The target is the bacterial flagellar protein FliJ.

Target sequence: MKRFQFKLQKLLDLREAKEKEIKNELMKVLSEQNRERNFQHELNEKIAEYEGKLSEMQKKGVFNPAEAMAILRFADVSRNAIVASEKRVQALEPEVQRIRERLVVASREKKVVEKLKERKLDEYNYELNREISKENDDMNQKIYHKKIM

Starting antibody Fv, with the heavy and light chains each numbered sequentially: VH: EVQLLESGGGLVQPGGSLRLSCAASGFTFSSYYMSWVRQAPGKGLEWVSSIDKFGILTYYADSVKGRFTISRDNSKNTLYLQMNSLRAEDTAVYYCARIDTSYGYYYASMDVWGQGTTVTVSS VL: QAVLTQPASLSASPGASASLTCTLRSGIKKSGKTIYWYQQKPGSPPQYLLRYVSDSDKQQGSGVPSRFSGSKDASANAGILLISGLQSEDEADYYCMIKSGSDYVFGGGTKLTVL

The two are predicted to dock like this:
């Protein structure tokens, strides 16, 4: 009896490759969104640092007007940069959703072939067991005839 | 009610492997980043790994990089941690934790924790 | 050279206040870091308490009493968890955490004893 060979293995390999390609596309876009969000996080932390400096100046009752104004301008500019960054993240969201939809389709198409391979393997194992059983029955029948005769 | 339930812990020899699972319920699992945090007996908390909501971006502590693999199955609401080449130093209670980003992407509180599953690596 | 340093233990009386410190390593000079705080009672998993960046950027965990609050000591490069009106149930281990890039870093923890 021949070893198991799946007639559509080349198709399965192609669908696995397609799924992997789409996952890589998604990773690139998600990584870009992550870089933007890390920028927002770092900038928020800088704003908090500088606002802490301003609060300390107020507690001591000693203002440097130029430094206070610079802190307020930095916070203003930085908050606008965070808003712009979030807009860039949201601008990528339709592309993320399009790639995710493609990935769902590719994964489903791969699974159809995977399930067919599983079924063919089960059929092969069933046929293999039947052939083993026939050989055992033939051998037992030969042994029985020798003992009777 | 929001719950996380870990399983898969046990006793294993050095060099062995285990796969931990974390079953999530009571919330939209696919909307959250997830993490694993461990605690050795009598010691503090140590972050192990985290994963984005899609299962695409993964992150690891240096102590486990190359040996552990985090993954998730959003259709089953389950987080996984495959642990290979286990060492005595990996002995700990392993917690599954949800990372809350609902107050902004850059916040990262671990707002829901499981009860933990114990991994013992011993000869 | 731990990233976050917490005292191993602290004791305080019922009804008093406790200040739990979380000191950032000197190479981390940003007083703007978000400090996350967790409580862990014996035999139980950790519970999220709160995060603190500033008085205008903080968040209390769900169901966490208002007697738990965060603050910072910029001169000591430290986050502070303040627990007022101490109750016996506040006896627990307390951990601070920060996010460093994509990594999460916990302090060593402080065991609070309520005498």
């Amino acid at each position: 009896m021949k070893r198991f060979q799946f007639k559509l293995q080349k198709l399965l390999d192609l669908r696995e490759a397609k799924e992997k390609e789409i996952k890589n596309e998604l990773m690139k876009v998600l990584s870009e969104q992550n870089r933007e969000r890390n920028f927002q996080h770092e900038l928020n932390e800088k704003i908090a640092e500088y606002e802490g400096k301003l609060s300390e100046m107020q507690k001591k009752g000693v203002f440097n007007p130029a430094e206070a104004m610079a802190i307020l301008r930095f916070a203003d500019v930085s908050r606008n940069a965070i808003v712009a960054s979030e807009k860039r993240v949201q601008a990528l969201e339709p592309e993320v959703q399009r790639i995710r939809e493609r990935l769902v389709v590719a994964s489903r198409e791969k699974k159809v072939v995977e399930k067919l391979k599983e079924r063919k393997l089960d059929e092969y194992n069933y046929e293999l067991n039947r052939e083993i059983s026939k050989e055992n029955d033939d051998m037992n029948q030969k042994i029985y005839h020798k003992k009777i005769m | 009610e929001v719950q996380l339930l870990e399983s898969g812990g046990g006793l294993v020899q050095p060099g062995g492997s285990l796969r931990l699972s974390c079953a999530a319920s009571g919330f939209t699992f696919s909307s959250y980043y997830m993490s694993w945090v461990r605690q050795a007996p009598g010691k503090g908390l140590e972050w192990v790994s985290s994963i984005d909501k899609f299962g695409i971006l993964t992150y690891y502590a240096d102590s486990v990089k190359g040996r552990f693999t985090i993954s998730r199955d959003n259709s089953k609401n389950t987080l996984y941690l495959q642990m290979n080449s286990l060492r005595a130093e990996d002995t700990a209670v392993y917690y599954c934790a949800r990372i809350d980003t609902s107050y902004g992407y850059y916040y990262a509180s671990m707002d829901v924790w499981g009860q933990g599953t114990t991994v013992t690596v011993s000869s | 050279q731990a990233v976050l340093t917490q005292p191993a233990s602290l004791s305080a009386s019922p009804g008093a206040s406790a200040s739990l410190t979380c000191t950032l390593r000197s190479g981390i000079k940003k007083s703007g870091k978000t400090i996350y705080w967790y409580q862990q009672k014996p035999g139980s998993p950790p519970q999220y308490l709160l995060r603190y960046v500033s008085d205008s950027d903080k968040q209390q965990g769900s169901g966490v009493p208002s007697r738990f609050s965060g603050s910072k000591d910029a001169s000591a490069n430290a986050g502070i968890l303040l627990i007022s009106g101490l109750q016996s149930e506040d006896e627990a281990d307390y951990y601070c955490m920060i996010k460093s890039g994509s990594d999460y870093v916990f302090g060593g923890g402080t065991k609070l004893t309520v005498l």

Nothing here comes from an assay: the structures and all effects on binding are a model's predictions.

## Mutant 1: heavy 54

For F to W at heavy position 54, predicted binding to the target is lower than for the starting design, which is the initial reference. Heavy F54, in CDR-H2, rests against target L30 and R100. With tryptophan there, the model cannot place the antibody reliably, so there are no new contacts to compare. Both side chains are aromatic, which suggests that the larger double ring has the wrong size or shape for this site. The reference keeps F54.

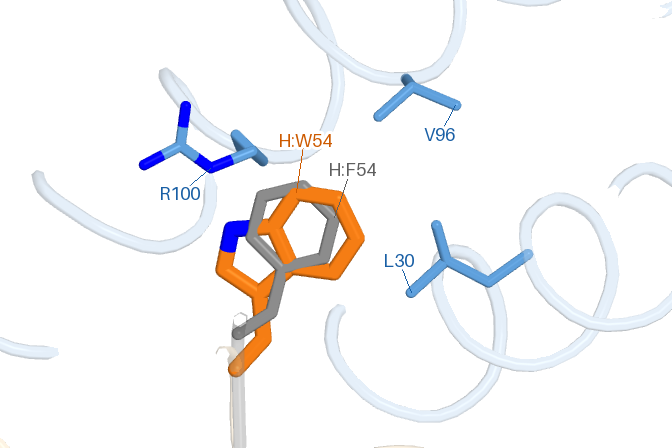
F to W at heavy position 54, with the old side chain in gray, the new one in orange and target L30, V96 and R100 in blue. Here and below, any dashes link polar atoms that lie close in one sampled model; the description keeps to bonds found in a majority of the models.

## Mutant 2: heavy 52 and light 56

Combining D to T at heavy position 52 with S to M at light position 56 likely disfavors complex formation, by a large predicted margin. In the reference, heavy D52 in CDR-H2 only grazes target L30, and light S56 in CDR-L2 has no consistent contact with FliJ. The mutant has no dependable binding mode. Such marginal contacts do not explain the loss, and neither mutation can be blamed separately. Both are dropped.

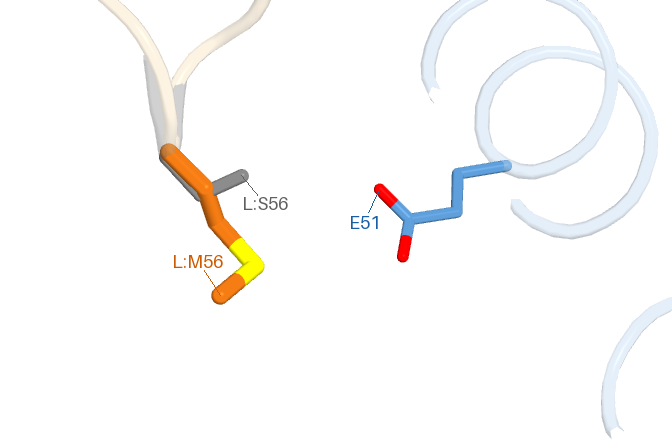
S to M at light position 56, overlaid on the reference pose, with target E51.

## Mutant 3: heavy 54

As long as F to Y at heavy position 54 is included, the binder is expected to outbind the reference. Tyrosine keeps the contacts that phenylalanine makes with target L30 and R100, and also reaches target V96. A six-membered ring can lie against both a leucine and the long side chain of an arginine, while the added hydroxyl gives it a polar tip with little extra bulk. No hydrogen bond appears for it in this structure, so fuller packing is the more plausible explanation. This mutant becomes the reference.

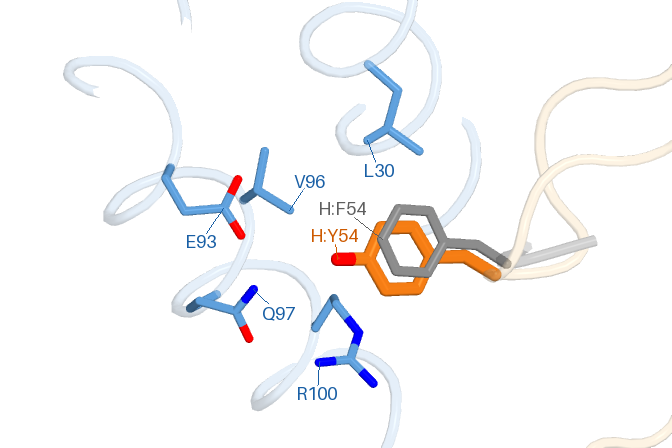
F to Y at heavy position 54, among target L30, E93, V96, Q97 and R100.

## Mutant 4: light 33

K to S at light position 33 appears highly detrimental to predicted binding. Light K33, in CDR-L1, lies against target E45 and forms a salt bridge with it. Serine is short and neutral, and the model finds no convincing arrangement for the resulting complex. The likely cost is the charge pair, although this mutation removes reach and charge together. Light K33 stays.

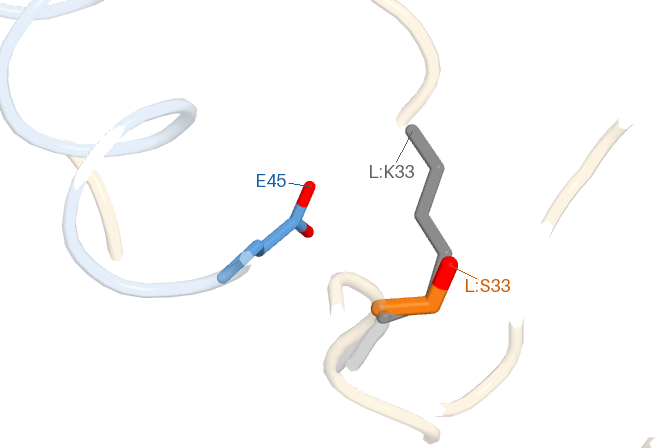
K to S at light position 33, overlaid on the reference pose beside target E45.

## Mutant 5: light 33

For K to Q at light position 33, predicted binding is much lower. Glutamine preserves more of lysine's length than serine does and can donate hydrogen bonds, but it cannot reproduce the salt bridge to target E45. Again the antibody's placement is uncertain. Together, the two mutations suggest that polarity alone is insufficient here and that the positive charge matters. The reference is unchanged.

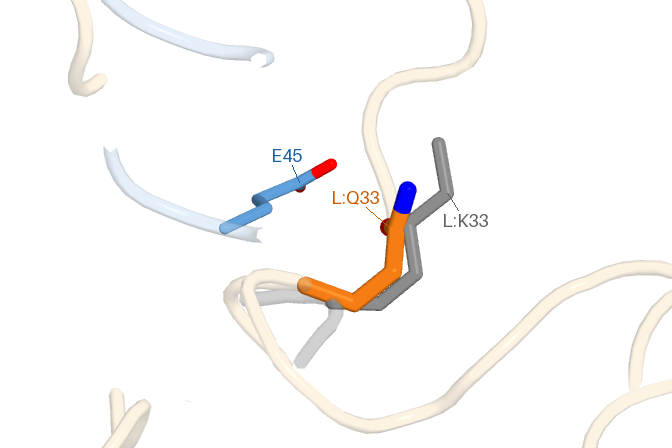
K to Q at light position 33, superimposed on the reference pose, with target E45.

## Mutant 6: heavy 54

Y to I at heavy position 54 likely disfavors complex formation, and the computed loss is large. Isoleucine still meets target L30 and R100, but it lacks tyrosine's contact with target V96. A short side chain that branches close to the backbone probably cannot cover this surface as a flat ring does, so hydrophobicity alone seems inadequate. The reference keeps Y54.

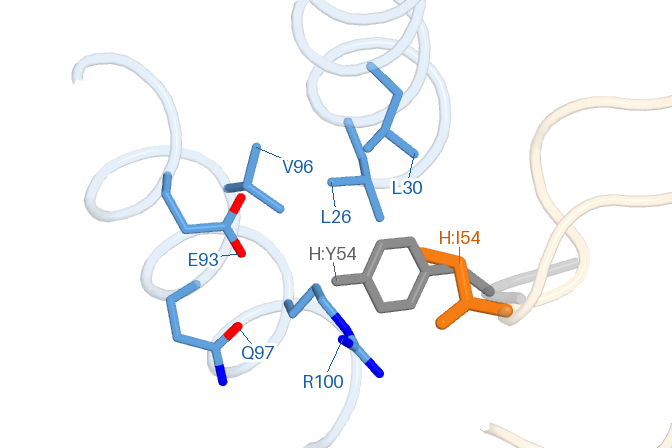
Y to I at heavy position 54, with target L26, L30, E93, V96, Q97 and R100.

## Mutant 7: heavy 54

With Y to L at heavy position 54 included, the binder is expected to underperform the reference. Leucine retains the contact with target R100 but gives up L30 and V96. Elsewhere, heavy Y106 gains a hydrogen bond to target N44. That bond may help explain why the penalty is milder than with isoleucine, though this is only an inference. Neither aliphatic side chain matches the tyrosine ring, and the mutation is set aside.

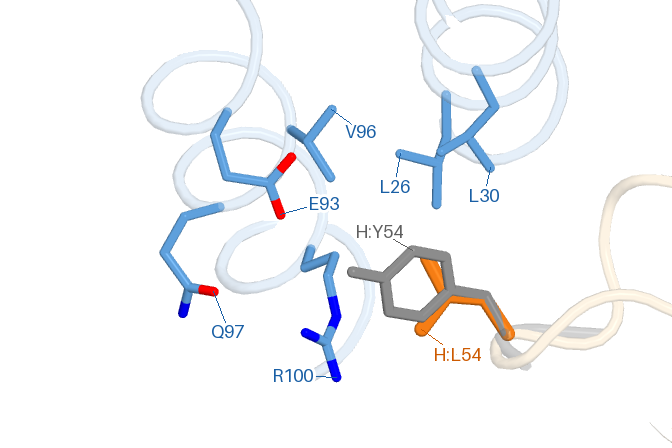
Y to L at heavy position 54, with nearby target residues including L30, V96 and R100.

## Mutant 8: heavy 54

Y to D at heavy position 54 appears severely detrimental to binding in the model. The ring that lies across target L30, V96 and R100 gives way to a small carboxylate, and no trustworthy pose results. Aspartate could in principle pair with target R100, but it would also bring a charge that prefers water next to nonpolar side chains, with acidic target E93 nearby. That mismatch and the missing ring probably outweigh any attraction. Tyrosine is retained.

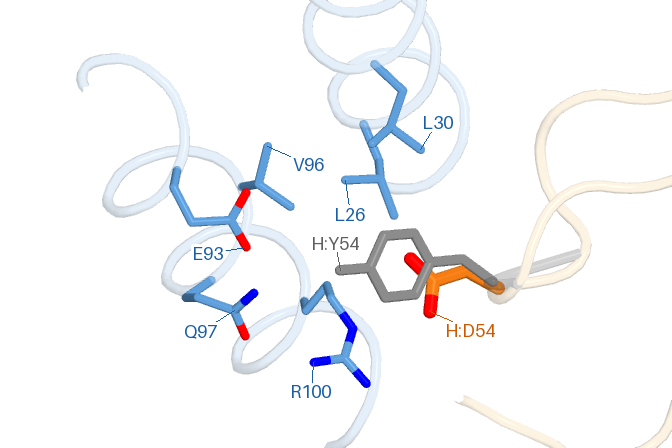
Y to D at heavy position 54, overlaid on the reference pose, with target residues including L30, E93, V96 and R100.

## Mutant 9: heavy 105

For Y to E at heavy position 105, modelled binding is far lower. In the reference, heavy Y105 in CDR-H3 leans on target R37. Although glutamate is opposite in charge to arginine, the mutant does not settle into a well-defined complex, so there is no evidence of a salt bridge. The site may need the broad surface of a ring more than a countercharge. Heavy Y105 stays.

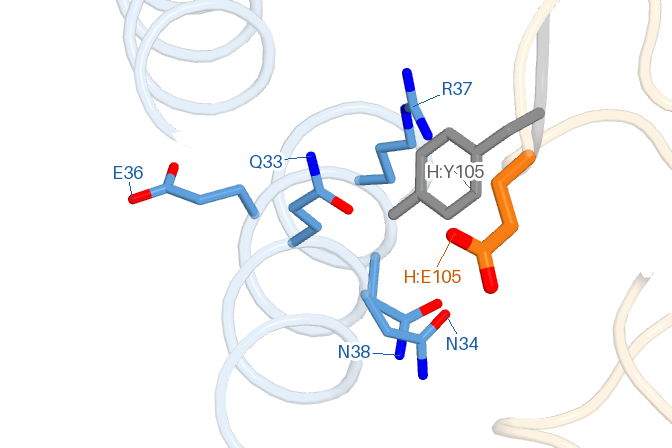
Y to E at heavy position 105, placed on the reference pose, with target Q33, N34, E36, R37 and N38.

## Mutant 10: heavy 54

Y to E at heavy position 54 is predicted to disfavor complex formation strongly. Tyrosine covers target L30, V96 and R100, whereas glutamate leaves the binding mode unresolved. Glutamate reaches farther than aspartate yet also fares very poorly, so aspartate's short length is unlikely to be the whole problem. An acid seems a poor substitute for a ring on this partly nonpolar patch. The reference stands.

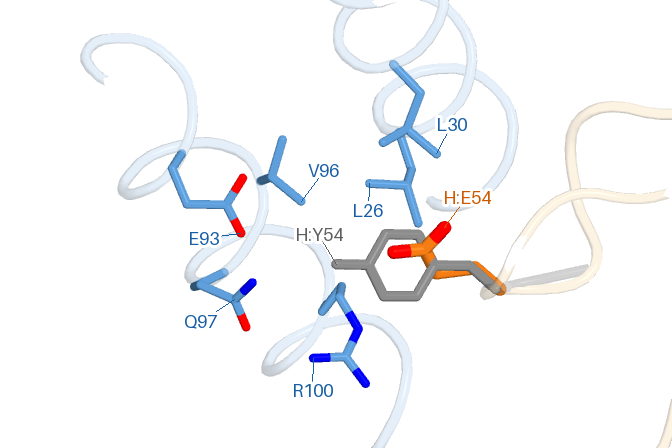
Y to E at heavy position 54, superimposed on the reference pose, with target residues including L30, E93, V96 and R100.

## Mutant 11: heavy 106

As long as Y to G at heavy position 106 is included, the binder is predicted to outbind the reference. Heavy Y106, in CDR-H3, sits against target Q40 and H41, while glycine only brushes target R37 and H41.

The gains are at other positions. Heavy Y107 now packs against target H41 and hydrogen-bonds to N44, and light S102 gains a hydrogen bond to target N34. Heavy Y105, meanwhile, loses its contact with target R37. Removing a bulky side chain and freeing the backbone probably lets the loop reseat, with the neighboring tyrosine taking over at H41. A residue can therefore touch the target and still stand in the way of a better arrangement. This mutant, carrying heavy Y54 and G106, becomes the reference.

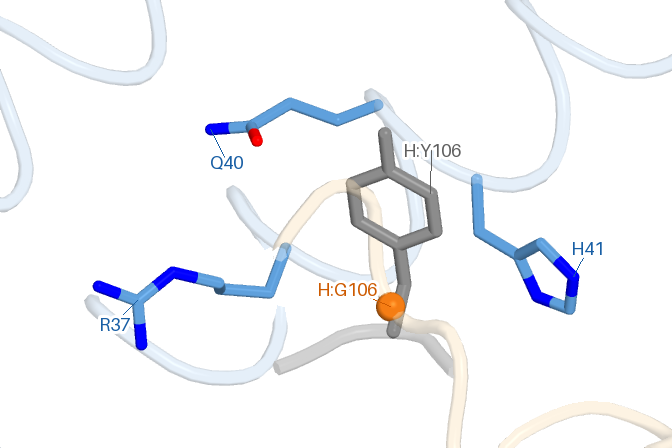
Y to G at heavy position 106, with target R37, Q40 and H41.

## Mutant 12: heavy 56 and 106

I to L at heavy position 56, together with G to Y at heavy position 106, appears very detrimental to predicted binding. Heavy I56 in CDR-H2 nestles against target L26, M27 and L30, and heavy G106 makes only glancing contact with target R37 and H41. The double mutant cannot be positioned with confidence.

Restoring tyrosine undoes the previous gain and probably accounts for part of the loss. However, this sequence differs from mutant 3, which has a defined pose, only by heavy L56. That suggests the nonpolar patch is sensitive to branching, since leucine and isoleucine are the same size. Neither mutation is kept.

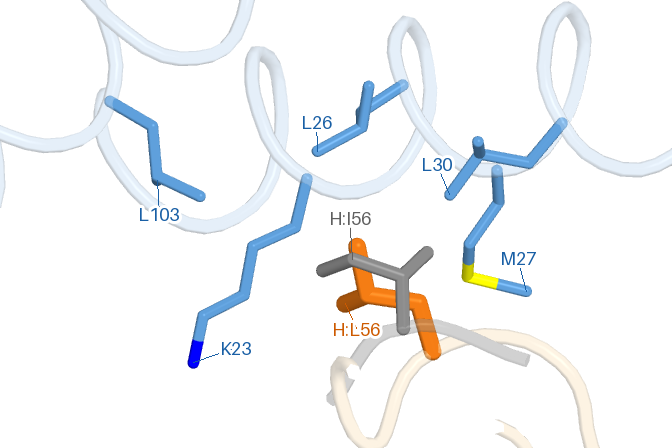
I to L at heavy position 56, with target K23, L26, M27, L30 and L103.

## Mutant 13: heavy 54

For Y to P at heavy position 54, computed binding falls sharply. In the current reference, heavy Y54 contacts target L30, V96 and R100 and also hydrogen-bonds to Q97. The proline mutant yields no reliable structure of the complex. Proline offers neither an aromatic face nor a hydroxyl, and its constrained backbone may also distort CDR-H2. Heavy Y54 remains.

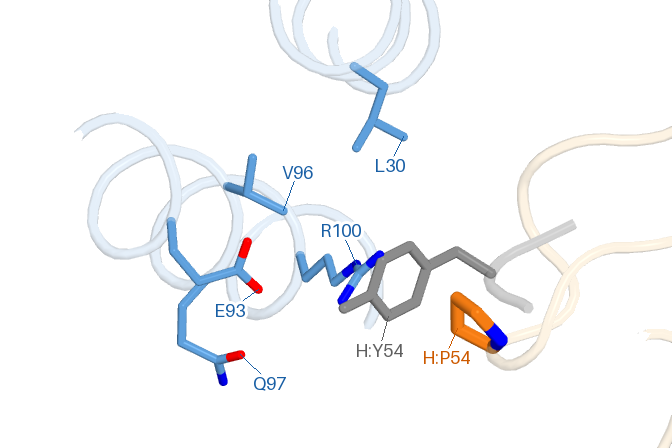
Y to P at heavy position 54, with target L30, E93, V96, Q97 and R100.

## Mutant 14: heavy 106 and 107

Pairing G to T at heavy position 106 with Y to Q at heavy position 107 likely disfavors complex formation, according to the model. Threonine engages more than glycine does, packing against target Q40 and H41 and making a backbone hydrogen bond with H41. Glutamine, however, holds no stable contact, so the packing of heavy Y107 on target H41 and its hydrogen bond to N44 are lost. Heavy Y105 leaves target I82 and returns to R37.

The loop thus resembles its arrangement before mutant 11, which supports the idea that H41 is better served from heavy position 107. Either mutation could cause that shift, and both are discarded.

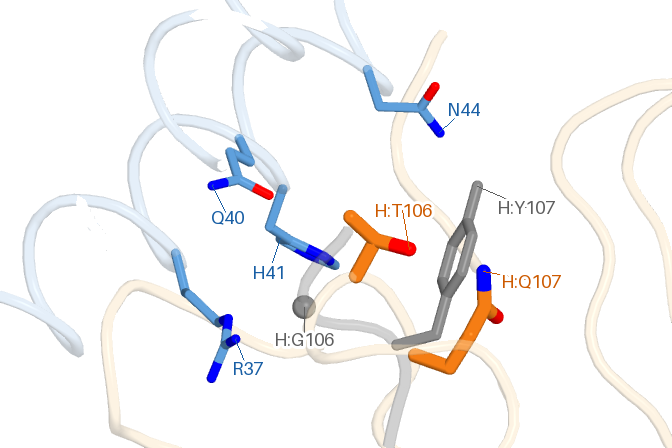
G to T at heavy position 106 and Y to Q at heavy position 107, with target R37, Q40, H41 and N44.

## Mutant 15: heavy 33 and light 102

With both Y to D at heavy position 33 and S to N at light position 102 included, the binder is expected to outbind the reference. Heavy position 33, in CDR-H1, has no persistent target contact before or after. In CDR-L3, light S102 hydrogen-bonds to target N34, and asparagine keeps that partner while adding target N38.

The longer amide can both donate and accept hydrogen bonds, which suits asparagines about a helical turn apart. This is the visible explanation, but an indirect effect of heavy D33 cannot be excluded, so the gain belongs to the pair. Both mutations enter the reference.

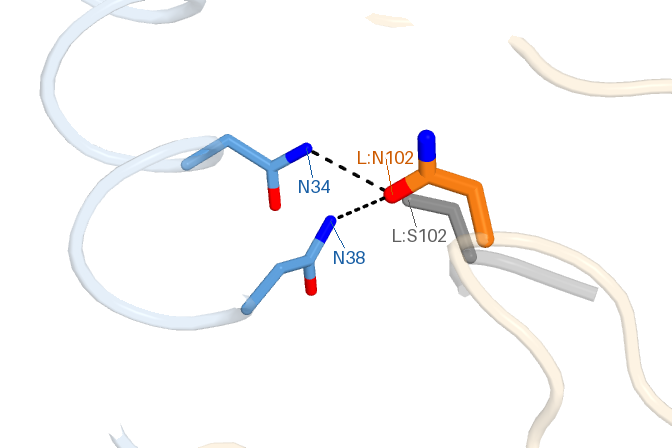
S to N at light position 102, with target N34 and N38.

## Mutant 16: light 31

S to H at light position 31 appears largely inconsequential for predicted binding. Light S31, in CDR-L1, just skims target E49, and histidine makes similarly faint contact with target E49 and G52. The position seems to lie on the rim of the interface, where a larger side chain fits but contributes little. The reference keeps serine.

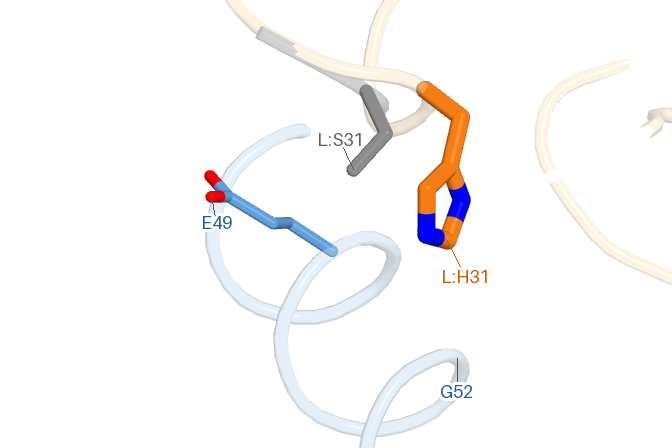
S to H at light position 31, with target E49 and G52.

## Mutant 17: heavy 59 and light 29

For Y to L at heavy position 59 combined with K to H at light position 29, predicted binding is lower. Heavy Y59, in CDR-H2, hydrogen-bonds to target N34, whereas leucine has no hydroxyl and makes no lasting contact. Light position 29, in CDR-L1, has no regular partner on the target as either residue. Heavy L57 gains packing against target N34, evidently without making up the difference. The lost hydrogen bond is the likeliest cause, though the mutations are not tested separately. Neither is carried forward.

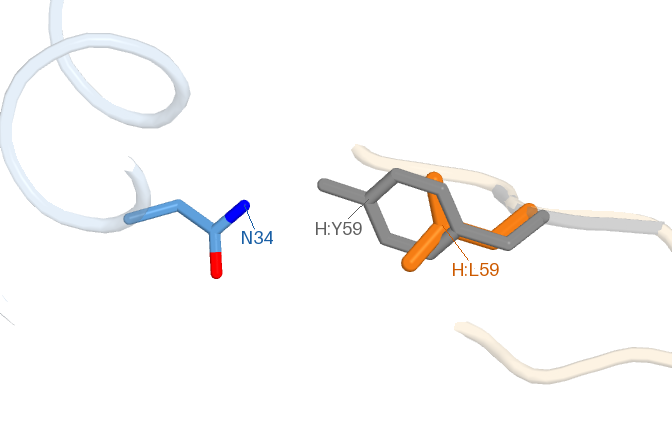
Y to L at heavy position 59, with target N34.

## The resulting design

The best design overall is mutant 15, which is predicted to bind far better than the start and has a confidently modelled interface. Its heavy chain carries Y to D at position 33, F to Y at position 54 and Y to G at position 106, and its light chain carries S to N at position 102.

Final sequence: VH: EVQLLESGGGLVQPGGSLRLSCAASGFTFSSYDMSWVRQAPGKGLEWVSSIDKYGILTYYADSVKGRFTISRDNSKNTLYLQMNSLRAEDTAVYYCARIDTSYGYGYASMDVWGQGTTVTVSS VL: QAVLTQPASLSASPGASASLTCTLRSGIKKSGKTIYWYQQKPGSPPQYLLRYVSDSDKQQGSGVPSRFSGSKDASANAGILLISGLQSEDEADYYCMIKSGNDYVFGGGTKLTVL

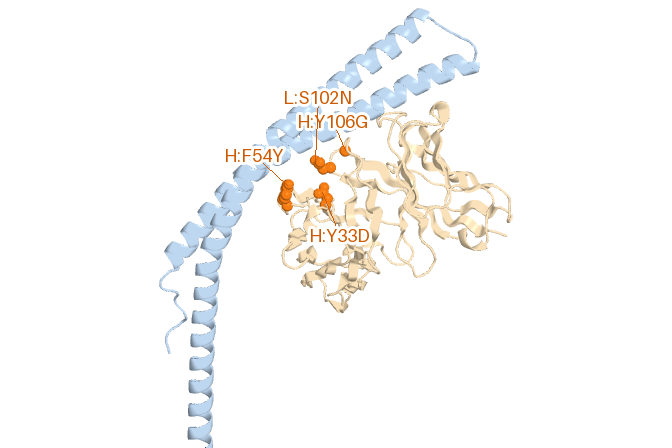
The whole final complex, with FliJ in pale blue, the antibody in pale orange and the side chains that differ from the start as orange spheres.

## What FliJ wants from a binder

The predictions favor closely fitted nonpolar packing around target L30, supplied by CDR-H2. Tyrosine is the best residue tried at heavy 54, where it rests on target L30 and R100 in the final design; its contacts with V96 and Q97 vary between structures. Isoleucine is favored at heavy 56, against target K23, L26, M27 and L30, while heavy L57 covers target L30 and S31.

Farther along the same helix, the predictions favor polar partners. Heavy Y59 hydrogen-bonds to target N34, light K99 to target N38, and light N102 to both, although the evidence for N102 comes jointly with heavy D33. Target E45 calls for a positive charge at light 33, accompanied by hydrogen bonds from light T34. In CDR-H3, the favored arrangement is a glycine at heavy 106 between tyrosines, with heavy Y105 on target I82 and heavy Y107 on target H41 and N44. Light D57 also hydrogen-bonds to target N44. Heavy L57 and light T34, D57 and K99 are never mutated, so their roles rest on modelled contacts alone.

The predictions argue against tryptophan, isoleucine, leucine, proline or an acid at heavy 54, against glutamate at heavy 105, and against neutral replacements for light K33. On the less direct evidence of paired mutations, they also discourage leucine at heavy 56 or 59 and replacing heavy G106 and Y107 together. Where a tyrosine lies against one of this target's arginines, they favor keeping the ring over exchanging it for a negative charge.